The target is the globin domain of flavohemoprotein B from Dictyostelium discoideum. The site is a mostly helical surface, and the binder is a 124-residue nanobody.

Target sequence: MLSQKSIQIIKSTVPLLEKYGVEITSLFYKNMFEAQPQFLNIFNHSNQRNQKQPVALANTILQSAIHIEKLNEINLMPIVHKHVALGITPEMYPIVGAHLLGAMKTVMQDEATPEIMAAWTEAYRAVAQAFMDAEE

Starting nanobody: EVQLVESGGGVVQPGGSLRLSCAASGFDLDDSGMEWVRQAPGKGPEWVSSISPLGDLILYADSVKGRFTISRDNSKNTLYLQMNSLRPEDTALYYCARGRGGYYGGRYGYFDYSSQGTLVTVSS

Here is the predicted structure of the unmutated complex.
């Protein structure tokens, strides 16, 4: 469960996500595929390569931040089934998280305060753990 | 030009059902998060439901959970809100809205989309 402090901090990042979101997700995909070329087969193989992937992810992150207190109420199973069908494994979630949080820190620079990074790290770990548990 | 046109409102008795539609043009629904917002007479806007760009994250306000269902049809570029077990407190002007960050570098909040909406009145 996310702490109330982390929920408030995450909601406070909405303006930063509106400003930097696509830049963050673009950098995330770039860095992740450079470090993990095998992920190209998984993340770019949905129906076709989608040049809008960073935009779609940025908007998903933004919506998640806006409604962060509701995320524990989401039915995860449709998402889990989609991930399993794409070949996403539990071992990939920490790797993906490291790249996503790293891109957030890099793009937002000094605006990514230690409090902001801690809150988003807590949120990612909670969501990733829920997905990993559901995939088992 | 981005346009969102709502329809499907009307007068219905308590316990009844309505299905609202929101036809989008100027963008594809799967590029943006979409939301339903309502505004009762004399009150501020209240968030109702959200659907993510990929359609796999769906959220509801507590006041409507279990009674309302958000969905979309990408072939018609149309967002829907199925409203069941309607109550007098659901009476409001309903808007669909393009979610924040739905365009590169830009912002769309609930209030960037100030269309007329579609009126739902739940009354005996």
């Amino acid at each position: 469960m996310l702490s109330q402090k982390s929920i408030q901090i995450i909601k406070s990042t909405v303006p930063l996500l509106e400003k930097y979101g696509v830049e963050i997700t673009s950098l995330f995909y770039k860095n992740m595929f450079e470090a993990q070329p095998q992920f190209l087969n998984i993340f770019n193989h949905s129906n076709q390569r989608n040049q809008k992937q960073p935009v779609a992810l940025a908007n998903t992150i933004l919506q998640s931040a806006i409604h962060i207190e509701k995320l524990n109420e989401i039915n995860l199973m449709p998402i889990v089934h989609k991930h399993v069908a794409l070949g996403i494994t539990p071992e990939m979630y920490p790797i993906v998280g490291a790249h996503l949080l790293g891109a957030m820190k890099t793009v937002m620079q000094d605006e990514a305060t230690p409090e902001i990074m801690a809150a988003w790290t807590e949120a990612y770990r909670a969501v990733a753990q829920a997905f990993m548990d559901a995939e088992e | 030009e981005v346009q969102l046109v709502e329809s499907g409102g009307g007068v219905v008795q308590p316990g009844g059902s309505l299905r609202l539609s929101c036809a989008a043009s100027g963008f594809d629904l799967d590029d943006s998060g979409m939301e339903w917002v309502r505004q009762a007479p004399g009150k501020g806007p209240e968030w109702v439901s959200s659907i993510s760009p990929l359609g796999d994250l769906i959220l509801y306000a507590d006041s409507v959970k279990g009674r309302f269902t958000i969905s979309r049809d990408n072939s018609k570029n149309t967002l829907y809100l199925q409203m069941n077990s309607l109550r007098p407190e659901d009476t409001a002007l309903y808007y669909c809205a393009r979610g924040r960050g739905g365009y590169y570098g830009g912002r769309y909040g609930y209030f960037d989309y100030s269309s007329q909406g579609t009126l739902v009145t739940v009354s005996s």

All structures and outcomes here are computed, with nothing measured in a laboratory. Numbering runs sequentially along each chain, not by an antibody scheme, and residues are the binder's unless marked as the target's. Each mutant is made from and compared with the working design, the best so far.

## Mutant 1

Problem: Is L54G+G55I predicted to weaken the interaction?

Solution: Yes, greatly. In CDR2, Leu54 only grazes target Lys82 and Gly55 has no steady contact, yet the mutant cannot be placed reliably. Moving a glycine may disturb the loop's shape.

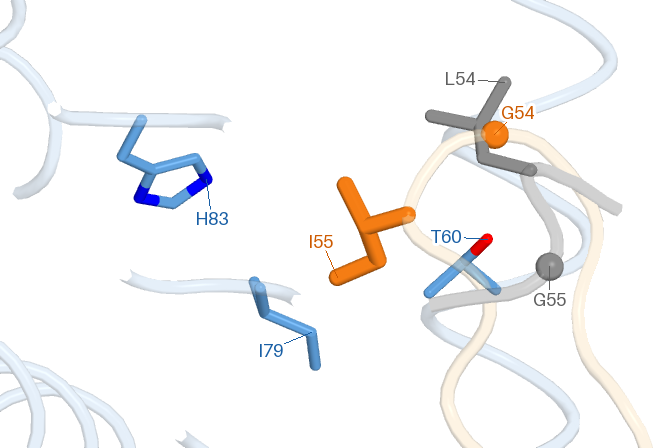
L54G+G55I near target Thr60, Ile79 and His83, with the old binder overlaid on the new pose (old side chains gray, new orange, target blue). Dashes in these pictures mark polar contacts in a single prediction; the text goes by what most predictions agree on, which may be fewer bonds.

## Mutant 2

Problem: Is Y104R+F111S tolerated without loss of predicted affinity?

Solution: Yes, with predicted affinity about unchanged. Neither position holds a target contact before or after, and the pair is not adopted.

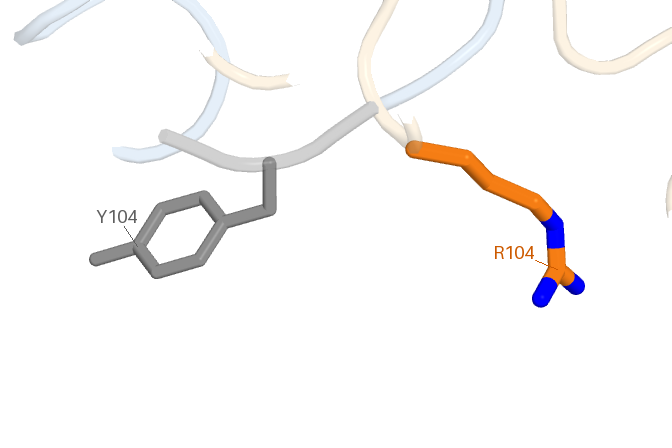
Y104R, with the old binder overlaid on the new pose and no target residue nearby.

## Mutant 3

Problem: What is the call on E35Y+R107K: keep, cut or indifferent?

Solution: Cut; predicted binding worsens sharply. Glu35 originally hydrogen-bonds to target His67, while Arg107 has no steady partner. No dependable pose remains, perhaps because tyrosine fits poorly at position 35.

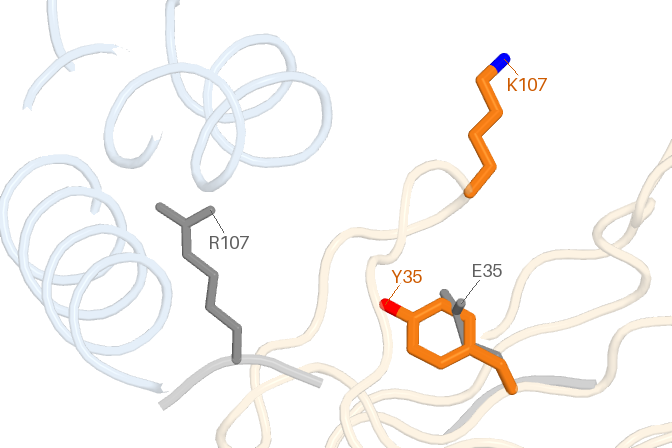
E35Y+R107K in overlay, with no target residue nearby.

## Mutant 4

Problem: True or false: D31I+Y104R changes predicted binding very little.

Solution: False; predicted binding improves, and this becomes the working design. Ile31 gives up aspartate's salt bridge to target Lys52 but still packs there, adds target Val55 and retains the backbone hydrogen bond to target Asn59. Arg104 finds no steady partner, so nonpolar packing is the likelier explanation, though it is not isolated.

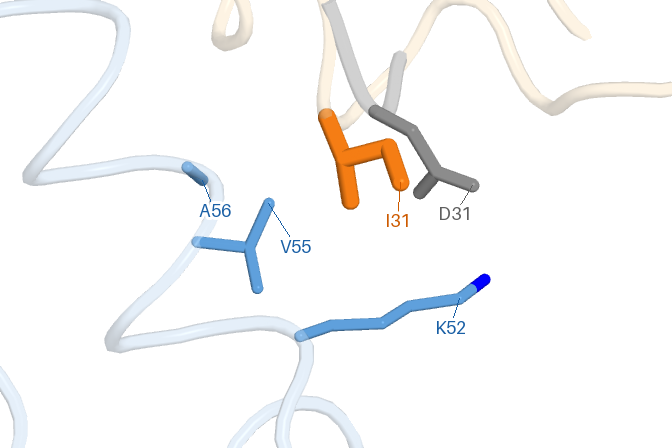
D31I beside target Lys52, Val55 and Ala56.

## Mutant 5

Problem: What would you expect I31D+G102R to do to binding strength?

Solution: It is expected to weaken binding. Asp31 recovers the salt bridge but loses the packing against target Lys52 and Val55, while position 102 has no steady contact either way. This patch seems to prefer a hydrophobic partner.

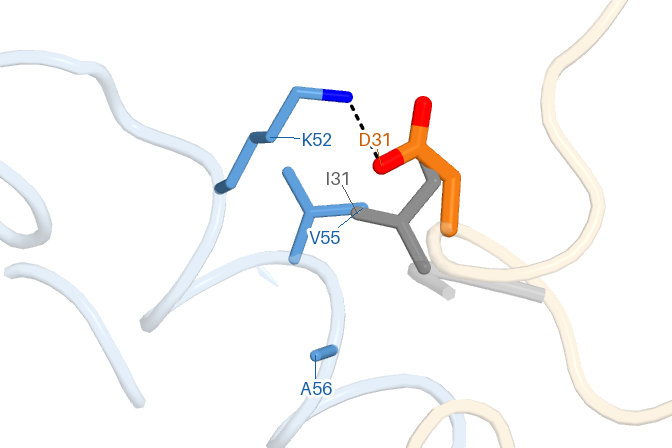
I31D beside target Lys52, Val55 and Ala56.

## Mutant 6

Problem: Rate E35L+L57N: helps, hurts or neutral?

Solution: It hurts predicted binding badly, leaving no trustworthy pose. Leucine cannot reproduce Glu35's hydrogen bond to target His67, and polar asparagine is a poor substitute for Leu57 against target Ile74 and Ile79. Either mutation could be responsible.

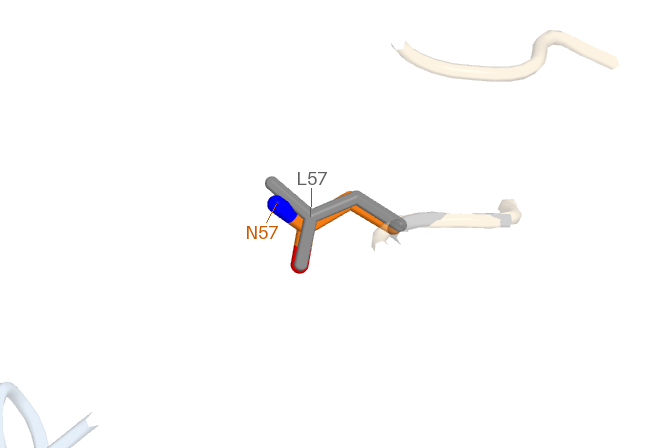
L57N in overlay, with no target residue nearby.

## Mutant 7

Problem: Does G33Q+L54D weaken the modelled interaction?

Solution: Yes, it does. Gln33 packs against target Gln63 and hydrogen-bonds to its backbone, where glycine hardly reaches, but Glu35 and Ser50 lose their bonds to target His67. Asp54 only brushes target Arg49 and Lys82. The longer glutamine may displace neighbouring contacts.

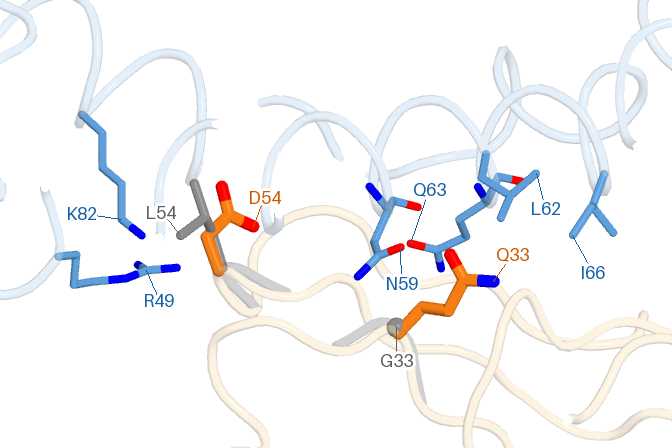
G33Q+L54D with target Arg49, Asn59, Gln63 and Lys82.

## Mutant 8

Problem: Is S32Y+L54D+R100P tolerated without loss of predicted affinity?

Solution: Yes, predicted affinity even improves, and all three carry forward. Arg100 only skims target Glu18, Asn59 and Leu62, whereas Pro100 rests against target Leu62, Gln63 and Ile66. Contacts at 32 and 54 stay marginal. The compact ring plausibly suits this largely nonpolar patch, although the gain belongs to the trio.

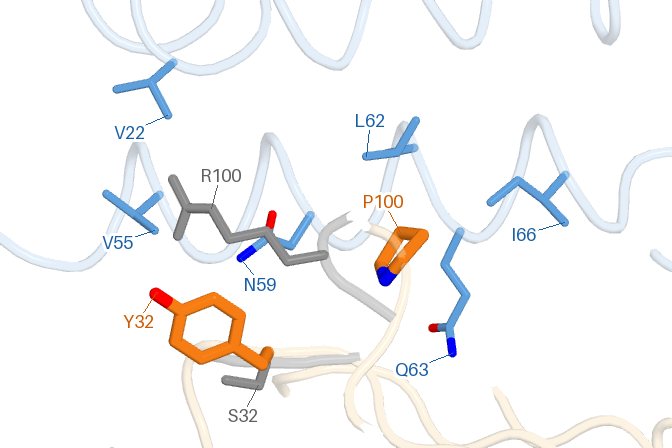
S32Y+R100P with target Asn59, Leu62, Gln63 and Ile66.

## Mutant 9

Problem: Keep, cut or indifferent: G33S+Y108P?

Solution: Indifferent; predicted binding is flat, and the working design stands. Ser33 gains packing and a hydrogen bond with target Gln63, possibly offset by losses elsewhere, including Pro53's contact with target Asn59. Position 108 stays unengaged.

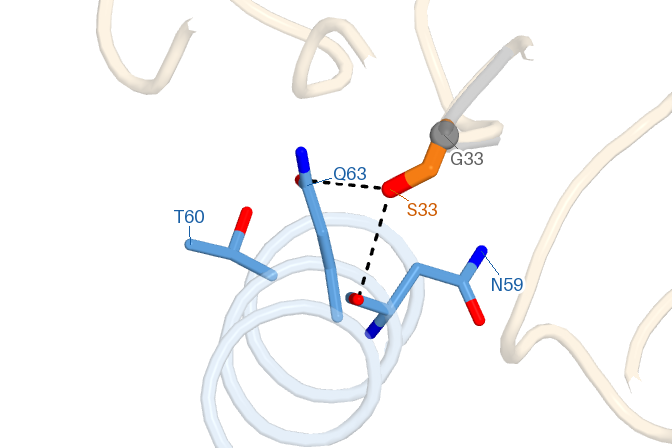
G33S beside target Asn59, Thr60 and Gln63.

## Mutant 10

Problem: True or false: G33S+Y110G changes predicted binding very little.

Solution: False; predicted binding improves, and both are kept. Ser33 hydrogen-bonds to target Gln63, which Ser50 and Leu57 now also engage. Tyr110's packing against target Ile66 disappears, as do the Glu35 and Ser50 bonds to target His67. Since G33S with Y108P is neutral, removing Tyr110's ring may help the binder resettle.

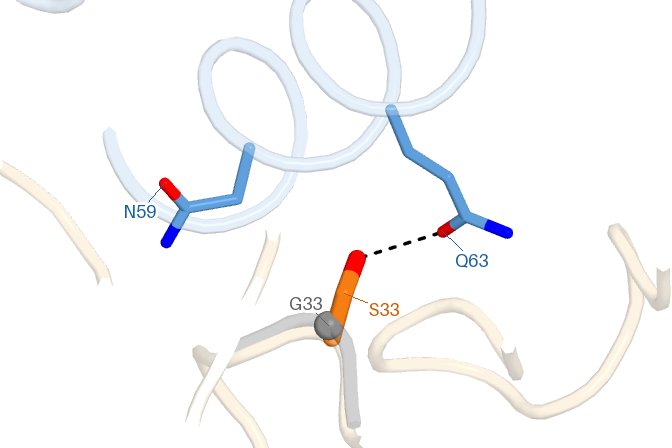
G33S beside target Asn59 and Gln63.

## Mutant 11

Problem: What, if anything, should L29F+G102N do to predicted binding?

Solution: Probably nothing, and the pair is left out. Neither position steadily touches the target before or after. New contacts elsewhere, including Ile31 against target Ala56, bring no net gain.

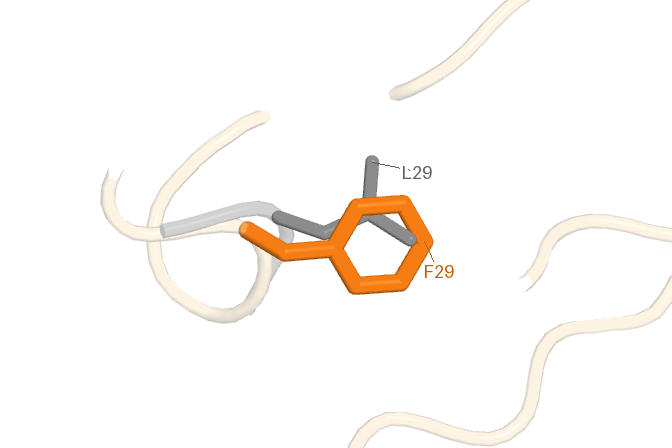
L29F, with no target residue nearby.

## Mutant 12

Problem: Rate I31D+S33G+P100R: helps, hurts or neutral?

Solution: It hurts predicted binding severely, and the pose becomes uncertain. These reversions remove Ile31 from target Lys52 and Val55, Ser33 from target Gln63, and Pro100 from target Asn59, Leu62 and Gln63. Their individual costs cannot be separated.

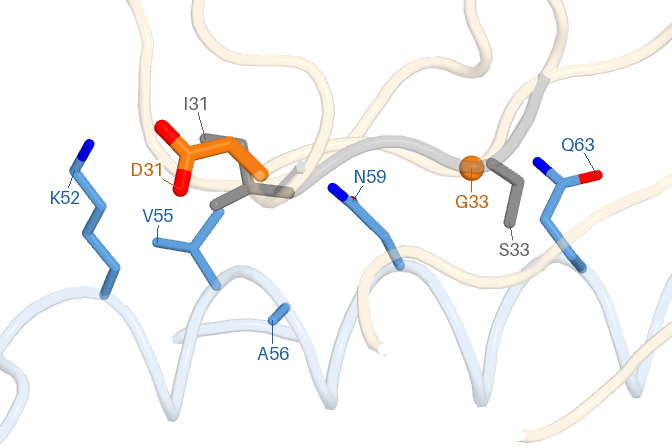
I31D+S33G with target Lys52, Val55, Asn59 and Gln63.

## Mutant 13

Problem: Does L29F+F111S weaken the modelled interaction?

Solution: No, the modelled interaction tightens slightly, and both join the working design. Neither position has a steady contact before or after, so the effect is presumably indirect. Elsewhere, Ile31 reaches target Ala56 and Tyr108 hydrogen-bonds to target Asn59.

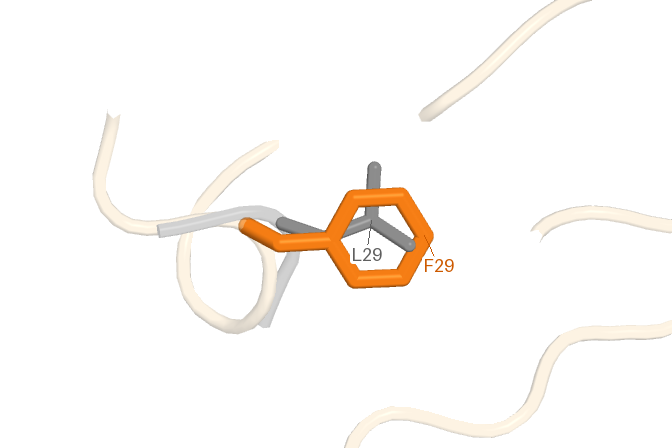
L29F, with no target residue close enough to draw.

## Mutant 14

Problem: Is L57K+R104L tolerated without loss of predicted affinity?

Solution: No, predicted affinity falls steeply, with no reliable pose. Leu57 lies against target Gln63, Ser64 and Ile74, while Arg104 only grazes target Ile66. Burying lysine's charge is the likelier problem, consistent with the result for polar Asn57 in mutant 6.

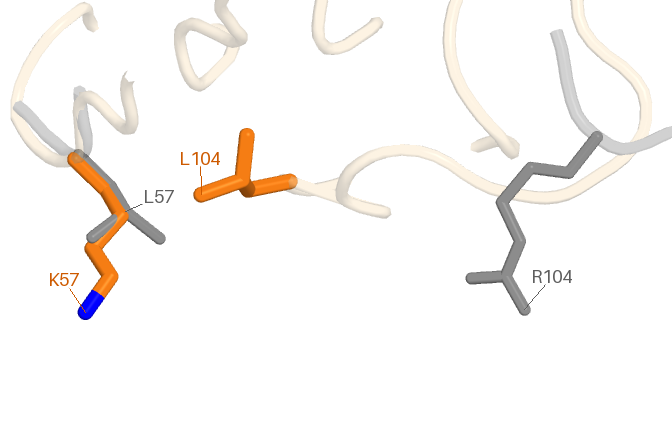
L57K+R104L in overlay, with no target residue nearby.

## Mutant 15

Problem: What is the call on I31E+P100R: keep, cut or indifferent?

Solution: Cut; predicted binding worsens. Glu31 still packs against target Lys52 and Val55 but loses target Ala56. Arg100 forms a salt bridge with target Glu18 and touches target Ile66, giving up target Asn59, Leu62 and Gln63. The added charge pairing apparently fails to compensate.

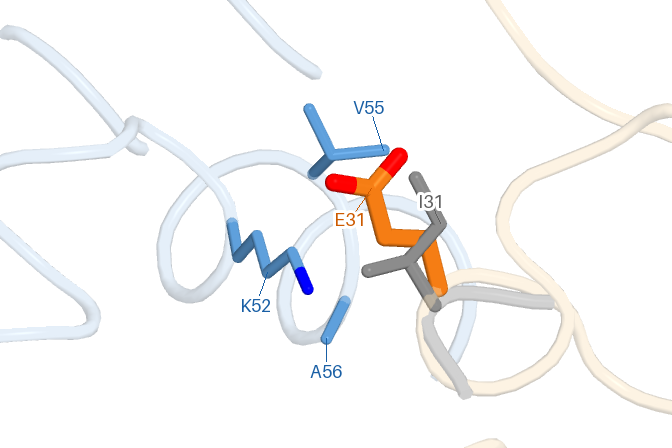
I31E beside target Lys52, Val55 and Ala56.

## Mutant 16

Problem: True or false: Y32N+I51L changes predicted binding very little.

Solution: False; predicted binding deteriorates. Positions 32 and 51 only brush target Asn59 and Gln63, respectively, before and after, so their contacts do not explain it. Tyr108 loses its bond to target Asn59, perhaps reflecting shifted loops.

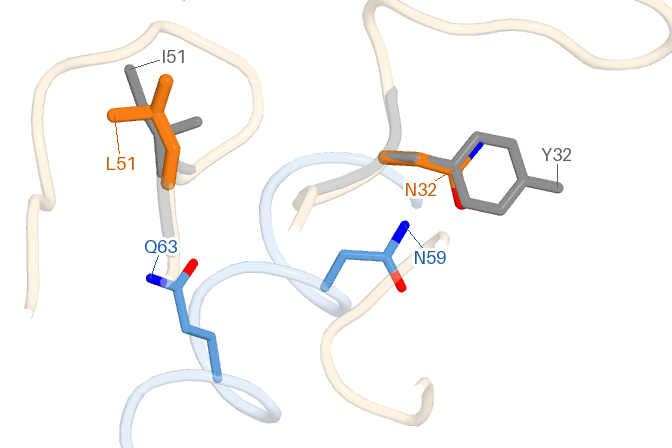
Y32N+I51L beside target Asn59 and Gln63.

## Mutant 17

Problem: What would you expect D54E+R107Q to do to binding strength?

Solution: It is expected to weaken binding slightly. The longer Glu54 turns a marginal contact with target Lys82 into a salt bridge, but Gln107 loses arginine's packing against target Glu18. That loss, with others at Leu57 and Tyr108, may outweigh the bridge.

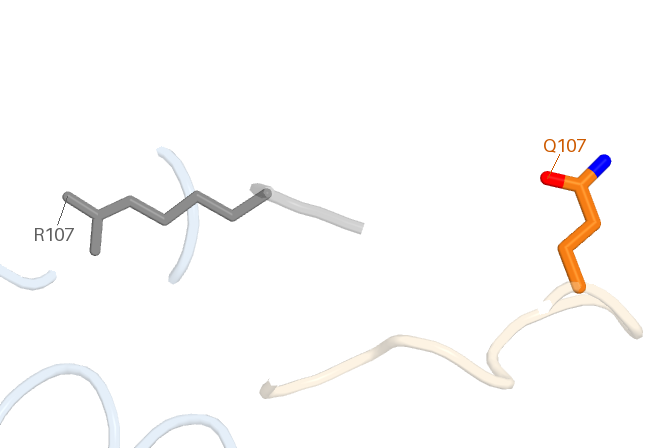
R107Q in overlay, with no target residue nearby.

## Mutant 18

Problem: Rate P100D+G106K: helps, hurts or neutral?

Solution: Neutral for predicted binding, and not adopted. Asp100 loses proline's packing and sits near the like charge of target Glu18, while Lys106 loses glycine's faint contact there. New hydrogen bonds from Ser33 to target Asn59's backbone and from Glu35 to target His67 may compensate.

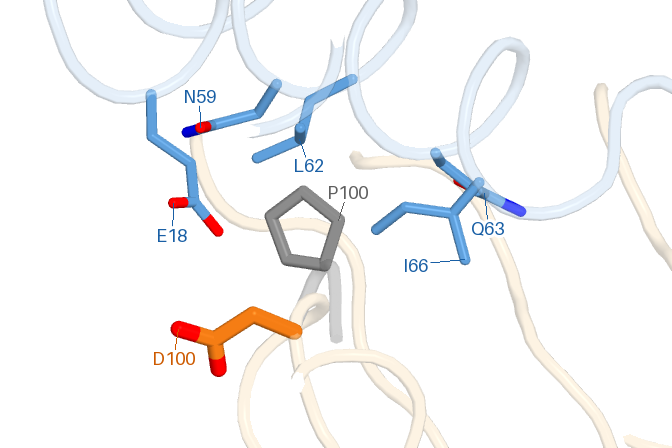
P100D with target Glu18, Asn59, Leu62, Gln63 and Ile66.

## The resulting design

Mutant 13 is the overall best, with a confidently modelled interface and far better predicted binding than the start. It carries L29F+D31I+S32Y+G33S+L54D+R100P+Y104R+Y110G+F111S.

Final sequence: EVQLVESGGGVVQPGGSLRLSCAASGFDFDIYSMEWVRQAPGKGPEWVSSISPDGDLILYADSVKGRFTISRDNSKNTLYLQMNSLRPEDTALYYCARGPGGYRGGRYGGSDYSSQGTLVTVSS

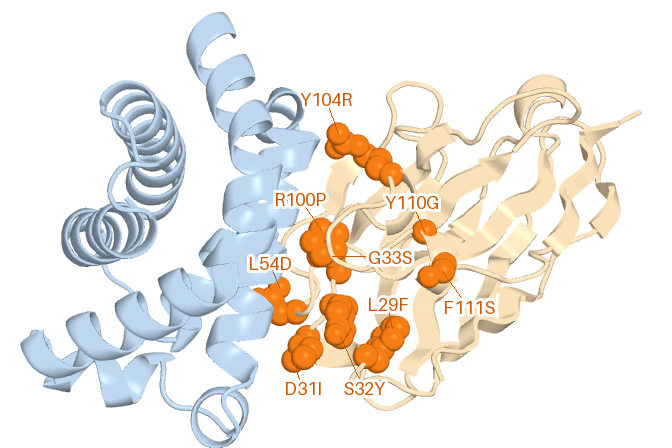
The final complex, with the target pale blue, the binder pale orange and side chains that differ from the start as orange spheres.

## What this target wants

The predictions favor nonpolar packing around a polar centre, though no mutation is tested alone. They favor isoleucine at 31 against target Lys52, Val55 and Ala56, and leucine at 57 against target Gln63, Ser64 and Ile74. A small serine at 33 suits target Gln63. Proline at 100 fits beside target Leu62, although aspartate is tolerated there alongside G106K.

The modelled interface also rests on Trp47 and Leu59 against target His67 and Lys70, and on Tyr108 at target Asn59. Asp28, Asp56, Asp62 and Lys65, none of them varied, form salt bridges with target Lys52, Lys82, Lys70 and Glu73, respectively.

The predictions disfavor combinations that put an acid at 31, glutamine at 33, a polar or charged residue at 57, or arginine back at 100. Replacing Glu35, Gly55 or the Tyr32 and Ile51 pair also looks risky, as does trading packing for an extra salt bridge.